Changing the interface of a minibinder against a monooxygenase

The starting design is a 93-residue minibinder that rests its first two helices against a mostly helical patch of its target, a monooxygenase. Every structure and every shift in binding described here comes from a computational model judging predicted interfaces, and none is measured.

Target sequence: MYGLTVRWSLADAPADVEEQLRNYVHDTSLARFTGMPGLRFKTWRMRPGEWFEGTYVFATARARDDFAADFAAKAADSPGSRIIGAPPAHQETFEVVAVAEGGEGFSAGPGPALAPSDDHEH

Starting design: GLRTPEEAEEDLRRALRALLGLRDLARYDGLSAEELAQIVENMRPHLGEHAFQIAKRVYEEVGDIAAVSDEELERLAERAAERVAEEERRRQQ

Predicted structure:
């Protein structure tokens, strides 16, 4: 399978960027990628204050390369870049050697609702 | 059953955020009309039925979401929310 990852730095982002990104993902971006031809799945991942990332797994190299080229051409104007106030820090392709579905299965949709302070280990 | 005022406000807010995000995609990601229409249909499982119906009605009313101002989009969403609420009340009678 064919992987793509796109990462933004959050270091210089607006103070409310994490909430804005969660809203954008939950309200718009999930719908955009749900059922997308050529895509196996996408995860949106974040470490608050540090980085936000989209990771894609495509079924074919053509689907990945077409998406990656189109994204790269438009990246600075993407909704994610506008919310963060910066273009992606990097974009890379990789080989997906395997995917295993664990005993809990896949659960499409938004991650757990806001867990405001219990994930802060400082 | 009928939505509480708090639930209706959340439905409206969620639908409006989804529409603003869709407009940004239309303006900046260069999505086709076919791609945008498919994204709207894909909102249903993620927004919930009431917020989805608000978003879909607004999308169907506008000819080009990229051209719609923030103020107009908000007004259309509020009107659609009222229509969705009215239809739900009639269905429960």
């Amino acid at each position: 399978m064919y992987g793509l990852t796109v990462r933004w730095s959050l270091a210089d982002a607006p103070a409310d960027v994490e909430e804005q990104l969660r809203n954008y993902v939950h309200d718009t971006s999930l719908a955009r990628f749900t059922g997308m031809p050529g895509l196996r799945f996408k995860t949106w991942r974040m470490r608050p204050g540090e980085w936000f990332e989209g990771t894609y797994v495509f079924a074919t190299a053509r689907a990945r390369d077409d998406f990656a080229a189109d994204f790269a051409a438009k990246a600075a104007d993407s909704p994610g870049s506008r919310i963060i106030g910066a273009p992606p820090a990097h974009q890379e392709t990789f080989e997906v050697v395997a995917v295993a579905e664990g005993g809990e299965g896949f659960s499409a949709g938004p991650g757990p609702a806001l867990a405001p302070s219990d994930d802060h280990e400082h | 059953g009928l939505r509480t005022p708090e639930e209706a406000e959340e439905d409206l807010r969620r639908a409006l955020r989804a529409l603003l995000g869709l407009r940004d995609l239309a303006r900046y990601d260069g999505l086709s009309a076919e791609e945008l229409a498919q994204i709207v249909e894909n909102m249903r499982p993620h927004l919930g039925e009431h917020a989805f119906q608000i978003a879909k009605r607004v999308y169907e009313e506008v000819g080009d979401i990229a051209a719609v101002s923030d103020e107009e989009l908000e007004r259309l969403a509020e009107r659609a929310a009222e229509r969705v609420a009215e239809e739900e009340r009639r269905r429960q009678q």

On the binder's first helix, Arg17 lies against target Asn23 and forms a salt bridge with target Asp27, which binder Ala18 also touches. Further along, binder Leu25 meets target Thr28 and Arg32, and binder Tyr28 rests on target Asp77 and Arg82. Binder Asp29 pairs with target Arg32 and has a backbone hydrogen bond to target Lys74.

On the second helix, binder Ile39, Asn42, Met43 and His46 gather around target Ala31. Ile39 also reaches target Arg32, Asn42 hydrogen-bonds to the target backbone at Ala31 and Thr34, and His46 touches target Leu30. Each design that follows is made by changing the best design so far.

1. We begin with Ile39Trp, on the second helix, which ranks worse than the starting design. Isoleucine fits against target Ala31 and Arg32, whereas with tryptophan the model cannot place the binder reliably. The indole may be too bulky for this spot, though there are no dependable new contacts to check that against. We keep Ile39.

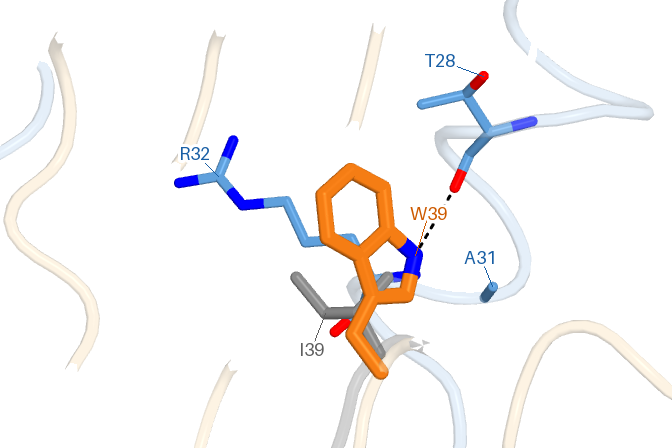
Ile39Trp near target Thr28, Ala31 and Arg32, with the old side chain in gray, the new one in orange and target residues in blue. Here and below, any dashes link polar atoms that lie close in one sampled model; only those that persist from model to model count as bonds in the text.

2. Leu22Asp, on the first helix, ranks far worse. The leucine only grazes target Thr28, yet replacing it leaves the binding geometry uncertain. So light a contact does not explain the result. Aspartate is charged and a poor helix former, so it may disturb the binder's own structure. The starting design stays.

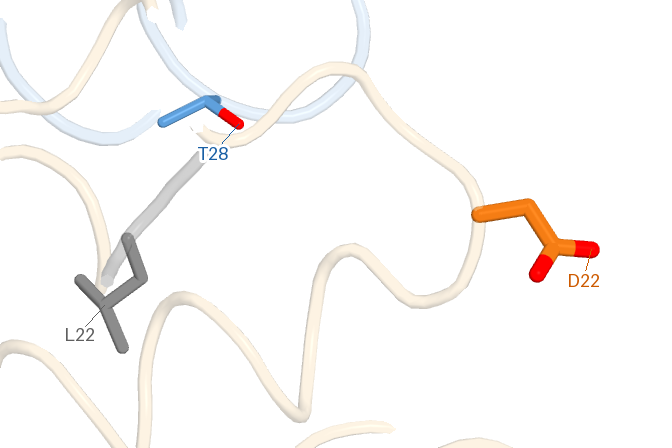
Leu22Asp beside target Thr28, with the variant laid onto the earlier design's pose.

3. Tyr28Phe, on the first helix, is predicted to strengthen binding greatly. Tyrosine lies against target Asp77 and Arg82. Phenylalanine keeps Asp77, leaves Arg82 and settles among target Phe71, Lys74, Ser78 and Pro79, with a backbone hydrogen bond to Lys74. A hydroxyl is costly to bury without a partner, so removing it plausibly lets the ring sit closer to the nonpolar rings of Phe71 and Pro79. This becomes the best design so far.

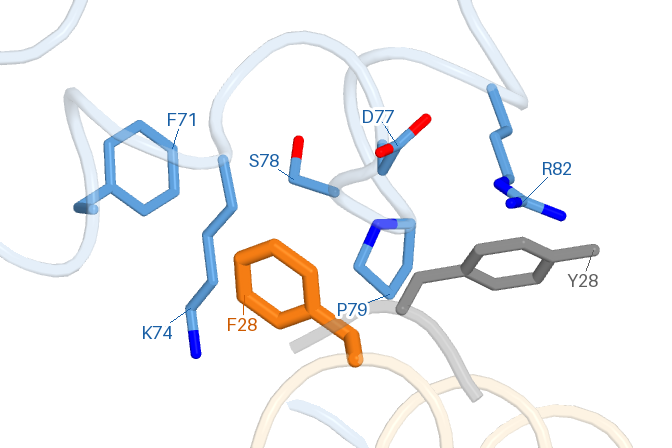
Tyr28Phe among target Phe71, Lys74, Asp77, Ser78, Pro79 and Arg82.

4. Arg3Ser, in a loop near the binder's amino terminus, leaves the ranking about where it is. Neither side chain has a lasting contact with the target. Elsewhere, binder Arg17 gains packing against target Asp27 while binder Ala18 and Leu47 lose theirs, with no evident net effect. The change is not carried forward.

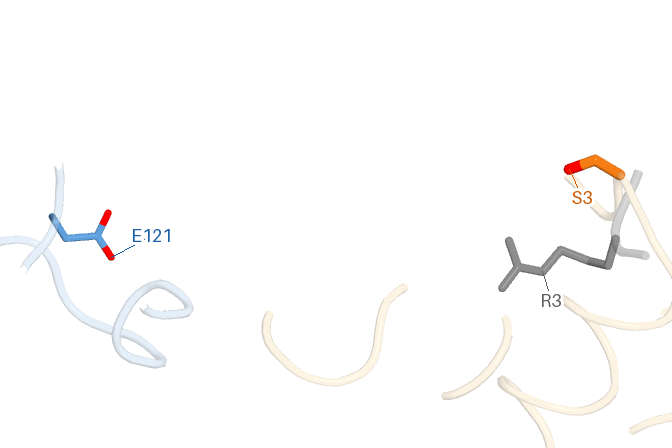
Arg3Ser, shown with target Glu121.

5. Arg17Ala and Phe28Met together are strongly disfavored by the calculation. Alanine cannot reproduce the arginine's salt bridge to target Asp27, and methionine puts a flexible chain where a flat ring meets target Phe71 and Pro79. No trustworthy arrangement of the complex emerges. Either change on the first helix could be responsible, and both are dropped.

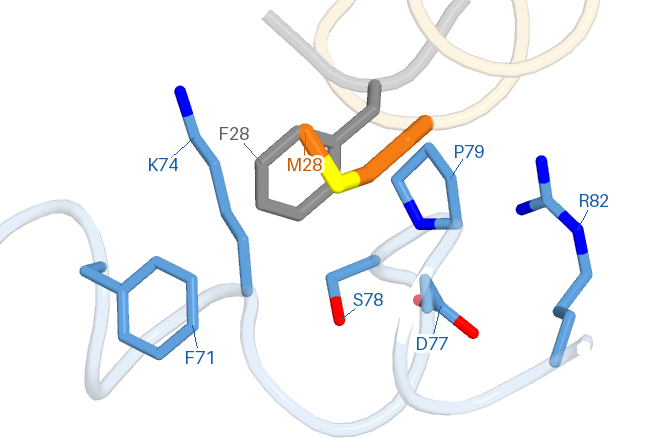
Phe28Met with target Phe71, Lys74, Asp77, Ser78, Pro79 and Arg82.

6. Gly21Met, on the first helix, underperforms in silico by a wide margin. Glycine scarcely meets target Thr28, while methionine lies against target Asn23, Tyr24 and Thr28, and binder Ala18 loses its contact with target Asp27. Added contact, then, need not mean a better design. Perhaps the lack of a side chain lets the helices approach closely. Gly21 stays.

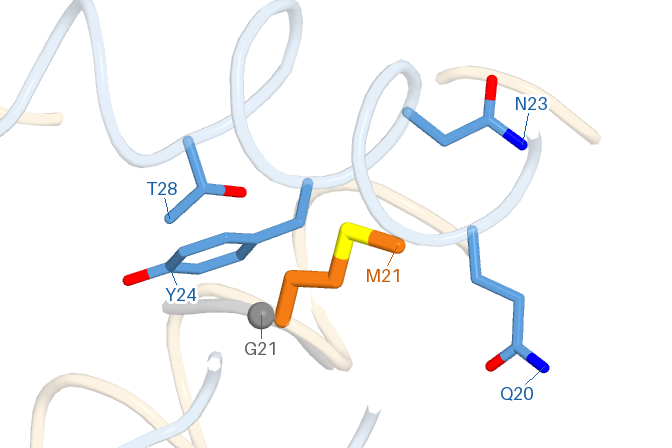
Gly21Met near target Gln20, Asn23, Tyr24 and Thr28.

7. With Arg14Lys and His46Arg, the design ranks about the same. On the first helix, lysine gives up the arginine's faint contact with target Asp27. On the second, Arg46 keeps target Pro110 but trades target Leu30 for packing and a hydrogen bond with target His26. Binder Met43 gains contact with target Ala31, while binder Ala18 and Leu47 come away from Asp27. Gains and losses may cancel, and neither change is kept.

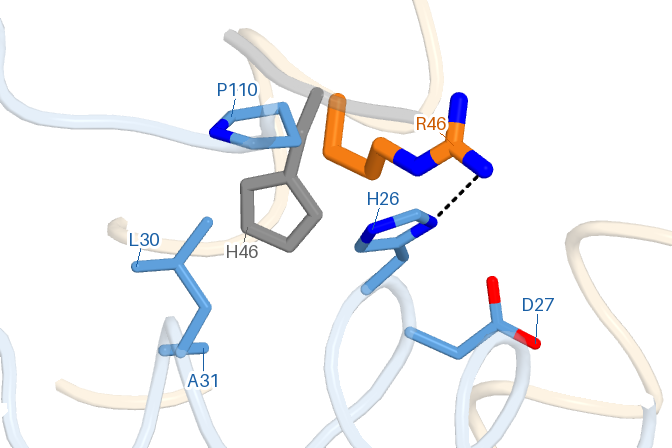
His46Arg with target His26, Asp27, Leu30, Ala31 and Pro110.

8. Ile39Leu is predicted to weaken binding. Both isomers sit against target Ala31 and Arg32. Binder Ala18 and Leu47 lose their packing on target Asp27, but that also happens in designs whose ranking holds, so the contacts give no clear explanation. Since tryptophan also fares worse here, isoleucine's particular shape may matter, and we retain it.

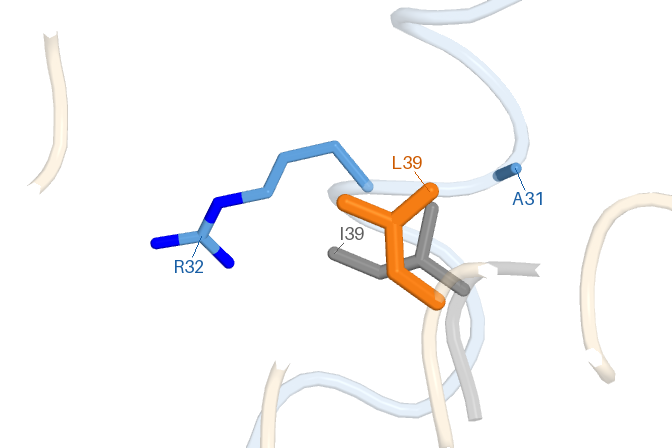
Ile39Leu against target Ala31 and Arg32.

9. Leu31Lys, in the loop between the binder's first two helices, ranks worse. Leucine rests against target Arg32, whereas lysine brings its own positive charge close to that arginine. Replacing a nonpolar contact with repulsion is the likely cost, and Leu31 remains.

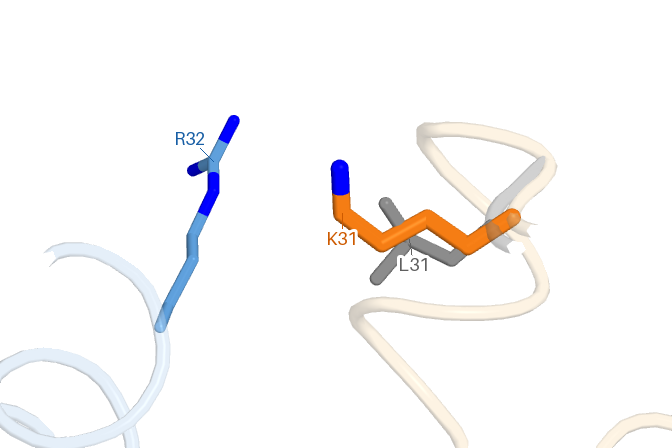
Leu31Lys beside target Arg32.

10. The design with Asp24Glu and His46Trp outperforms the best design so far in silico. Position 24, on the first helix, stays peripheral: aspartate brushes target Pro79, and glutamate brushes target Arg82 as well. Tryptophan keeps the histidine's contacts with target Leu30 and Pro110 and spreads onto the target loop at Ala108 and Gly109. That broader cover is a plausible contributor, but the two changes arrive together and cannot be credited separately. Both are carried forward.

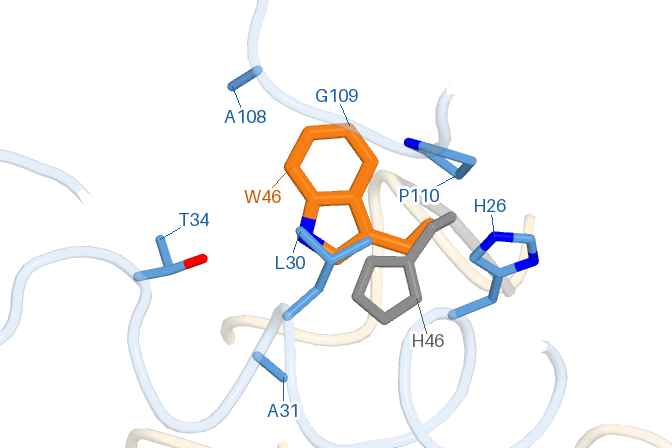
His46Trp with target Leu30, Ala31, Thr34, Ala108, Gly109 and Pro110.

11. The calculation favors Pro45Arg, on the second helix. Proline has no consistent target contact, and arginine only skims target Thr34 and Ala108, but the neighboring binder Trp46 gains contact with target Ala31. Proline lacks the amide hydrogen that a helix uses for bonding, so the benefit may come from a more regular helix that seats the tryptophan better. This is now the best design so far.

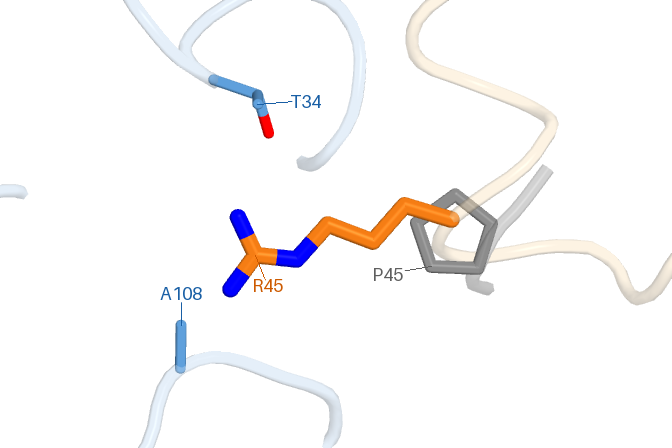
Pro45Arg near target Thr34 and Ala108.

12. Met43Ile, also on the second helix, ranks far worse. Methionine lightly touches target Asp27 and Ala31, and isoleucine keeps only the slight contact with Ala31. Meanwhile, binder Ala18 loses both its packing on Asp27 and its backbone hydrogen bond to target Thr28. A side chain branched near the backbone may shift how the binder's helices sit together, which would explain an effect at a distance. We keep Met43.

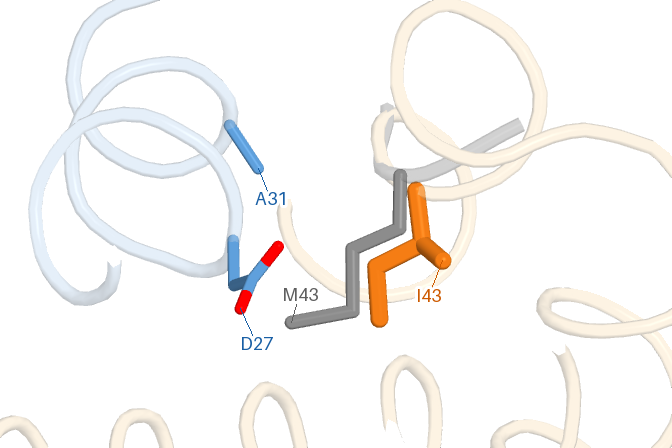
Met43Ile near target Asp27 and Ala31.

13. Arg14Leu with Phe28Leu is predicted to weaken binding. In the best design so far, binder Arg14 forms a salt bridge with target Asp27, which leucine cannot make. Leu28 still meets target Asp77, Ser78 and Pro79 but no longer reaches target Phe71 or Lys74. Binder Asp29 gains a backbone hydrogen bond to Lys74 and escapes the like charge of target Asp70, yet loses its salt bridges to target Arg32 and Lys74. The cost cannot be assigned to one change, and neither is kept.

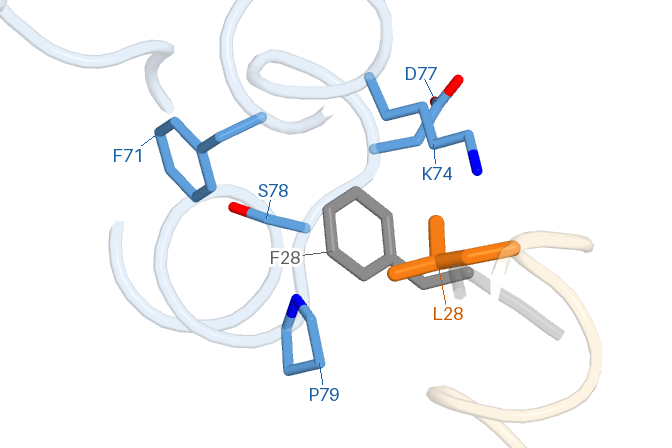
Phe28Leu among target Phe71, Lys74, Asp77, Ser78 and Pro79.

14. Arg14Asn and Trp46Leu together underperform heavily in silico. Position 14 loses its salt bridge to target Asp27. Leu46 holds target Leu30 and Ala31 but gives up the target loop from Ala108 to Pro110 and a hydrogen bond to target Thr34. Binder Phe28 and Asp29 also lose their polar links to target Lys74, and binder Leu47 leaves Asp27. Leucine seems too small to span what the indole covers, although this design alone cannot separate the changes. Both are set aside.

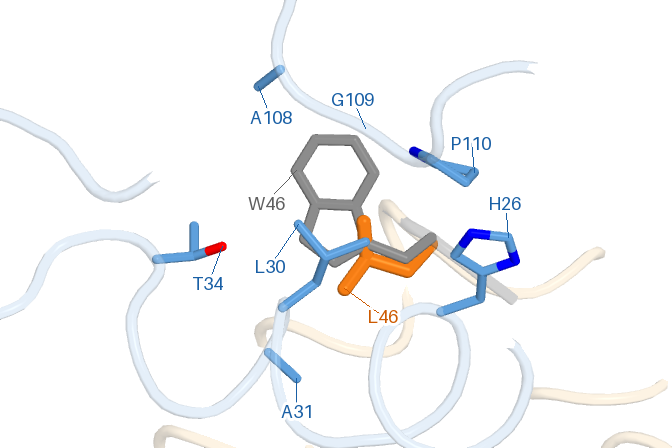
Trp46Leu with target Leu30, Ala31, Thr34, Ala108, Gly109 and Pro110.

15. Arg14Thr makes little difference to predicted binding. The salt bridge with target Asp27 gives way to a glancing contact, which suggests that this bridge is dispensable, perhaps because binder Arg17 also pairs with that aspartate. With nothing gained, Arg14 stays.

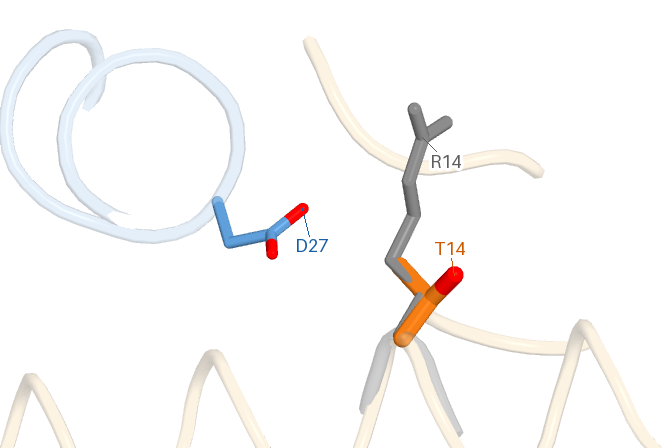
Arg14Thr beside target Asp27.

16. The calculation strongly disfavors Leu25Arg combined with Leu47Pro. Beforehand, Leu25 lies against target Arg32 and Leu47 against target Asp27; afterward, the binder has no dependable placement. An arginine at 25 could repel Arg32, and a proline at 47 could distort the second helix. Either might be enough, and we keep both leucines.

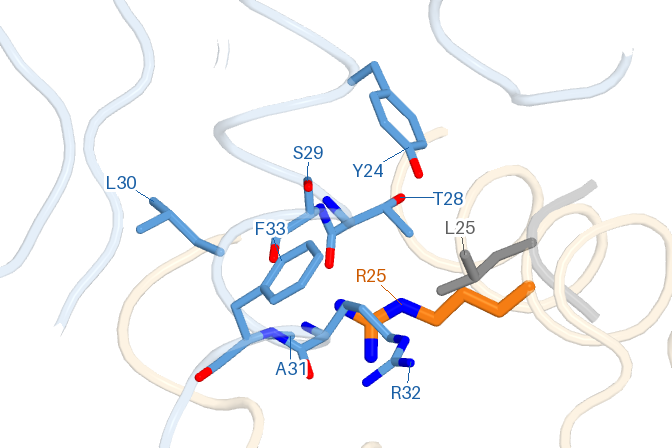
Leu25Arg laid onto the earlier design's pose, near target Tyr24, Thr28, Arg32 and their neighbors.

17. Asp29Glu with Trp46His ranks worse. Glutamate keeps the salt bridge to target Arg32 and avoids target Asp70, but loses the bridge to target Lys74. Histidine retains target Leu30, Ala31 and the hydrogen bond to target Thr34, yet falls short of the target loop from Ala108 to Pro110. Each change gives something up, so either may contribute. Neither is carried forward.

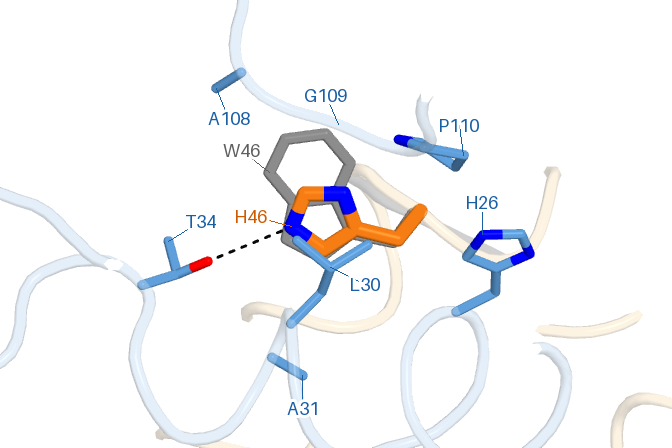
Trp46His with target Leu30, Ala31, Thr34, Ala108, Gly109 and Pro110.

18. Arg14Asn on its own is predicted to weaken binding. Asparagine hardly reaches target Asp27, so the salt bridge goes, as does binder Leu47's packing on that residue. Each loss is tolerated in other designs, so asparagine's low helix propensity may be part of the reason. The drop is smaller than in design 14, implying that Trp46Leu adds its own penalty there. Arg14 is retained.

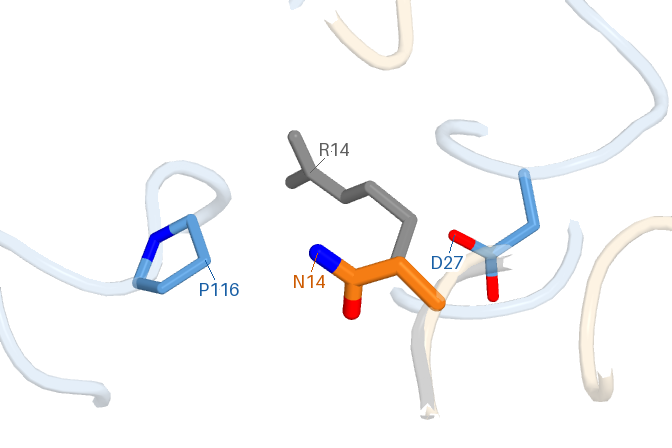
Arg14Asn with target Asp27 and Pro116.

19. Arg14Lys ranks about level with the best design so far. Lysine preserves the positive charge but makes only a marginal contact with target Asp27 in place of the salt bridge. As with threonine, that loss appears to cost little. The change is not adopted.

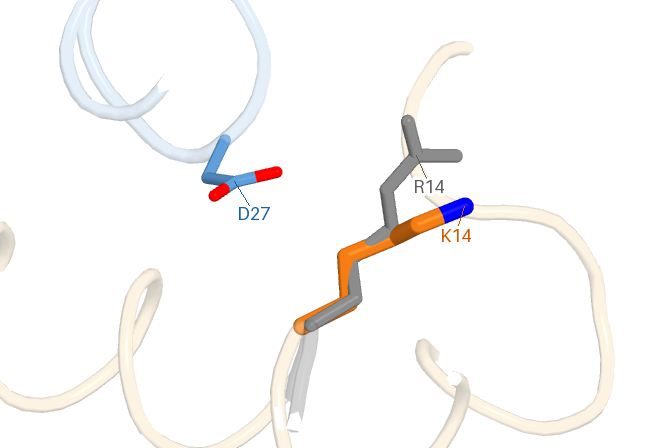
Arg14Lys beside target Asp27.

The best design overall is design 11, which carries Asp24Glu, Tyr28Phe, Pro45Arg and His46Trp. It ranks far better than the starting design, and its interface is predicted with confidence.

Final design: GLRTPEEAEEDLRRALRALLGLRELARFDGLSAEELAQIVENMRRWLGEHAFQIAKRVYEEVGDIAAVSDEELERLAERAAERVAEEERRRQQ

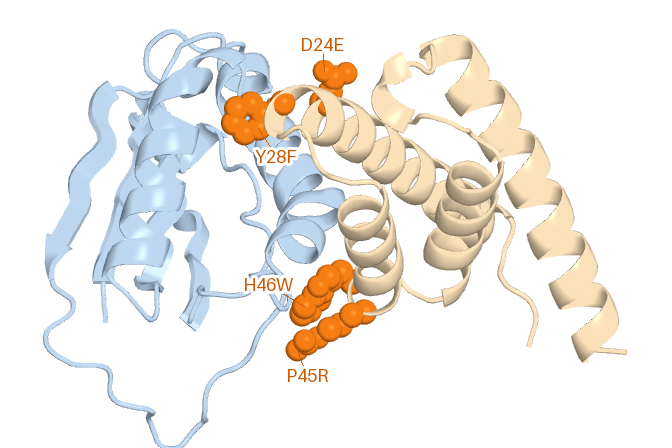
The whole final complex, with the target in pale blue, the binder in pale orange and the side chains that differ from the start as orange spheres.

So what does this target want from a binder? Most clearly, the predictions favor phenylalanine at binder position 28, an aromatic ring without a hydroxyl, lying among target Phe71, Lys74 and Pro79. They also favor tryptophan at 46, broad enough to reach from target Leu30 to the loop at Ala108 to Pro110, though that evidence comes from paired changes. Next door, arginine is preferred to proline at 45, possibly for the sake of the helix. The value of binder Glu24 alone is untested.

Around target Arg32, the favored design places nonpolar binder residues Leu25, Leu31 and Ile39, with Asp29 supplying the opposite charge. It also keeps binder Arg17 paired with target Asp27 and binder Asn42 bonded to the target backbone, although no design isolates either contribution. Binder position 14 is more forgiving, accepting lysine or threonine, though asparagine ranks worse.

Within the binder, the predictions argue against positive charge close to target Arg32, against tryptophan or leucine at 39, and strongly against methionine for Gly21, aspartate for Leu22 and isoleucine for Met43. Those last three original residues hardly contact the target, so a light touch at the interface does not mean that a position is free to change.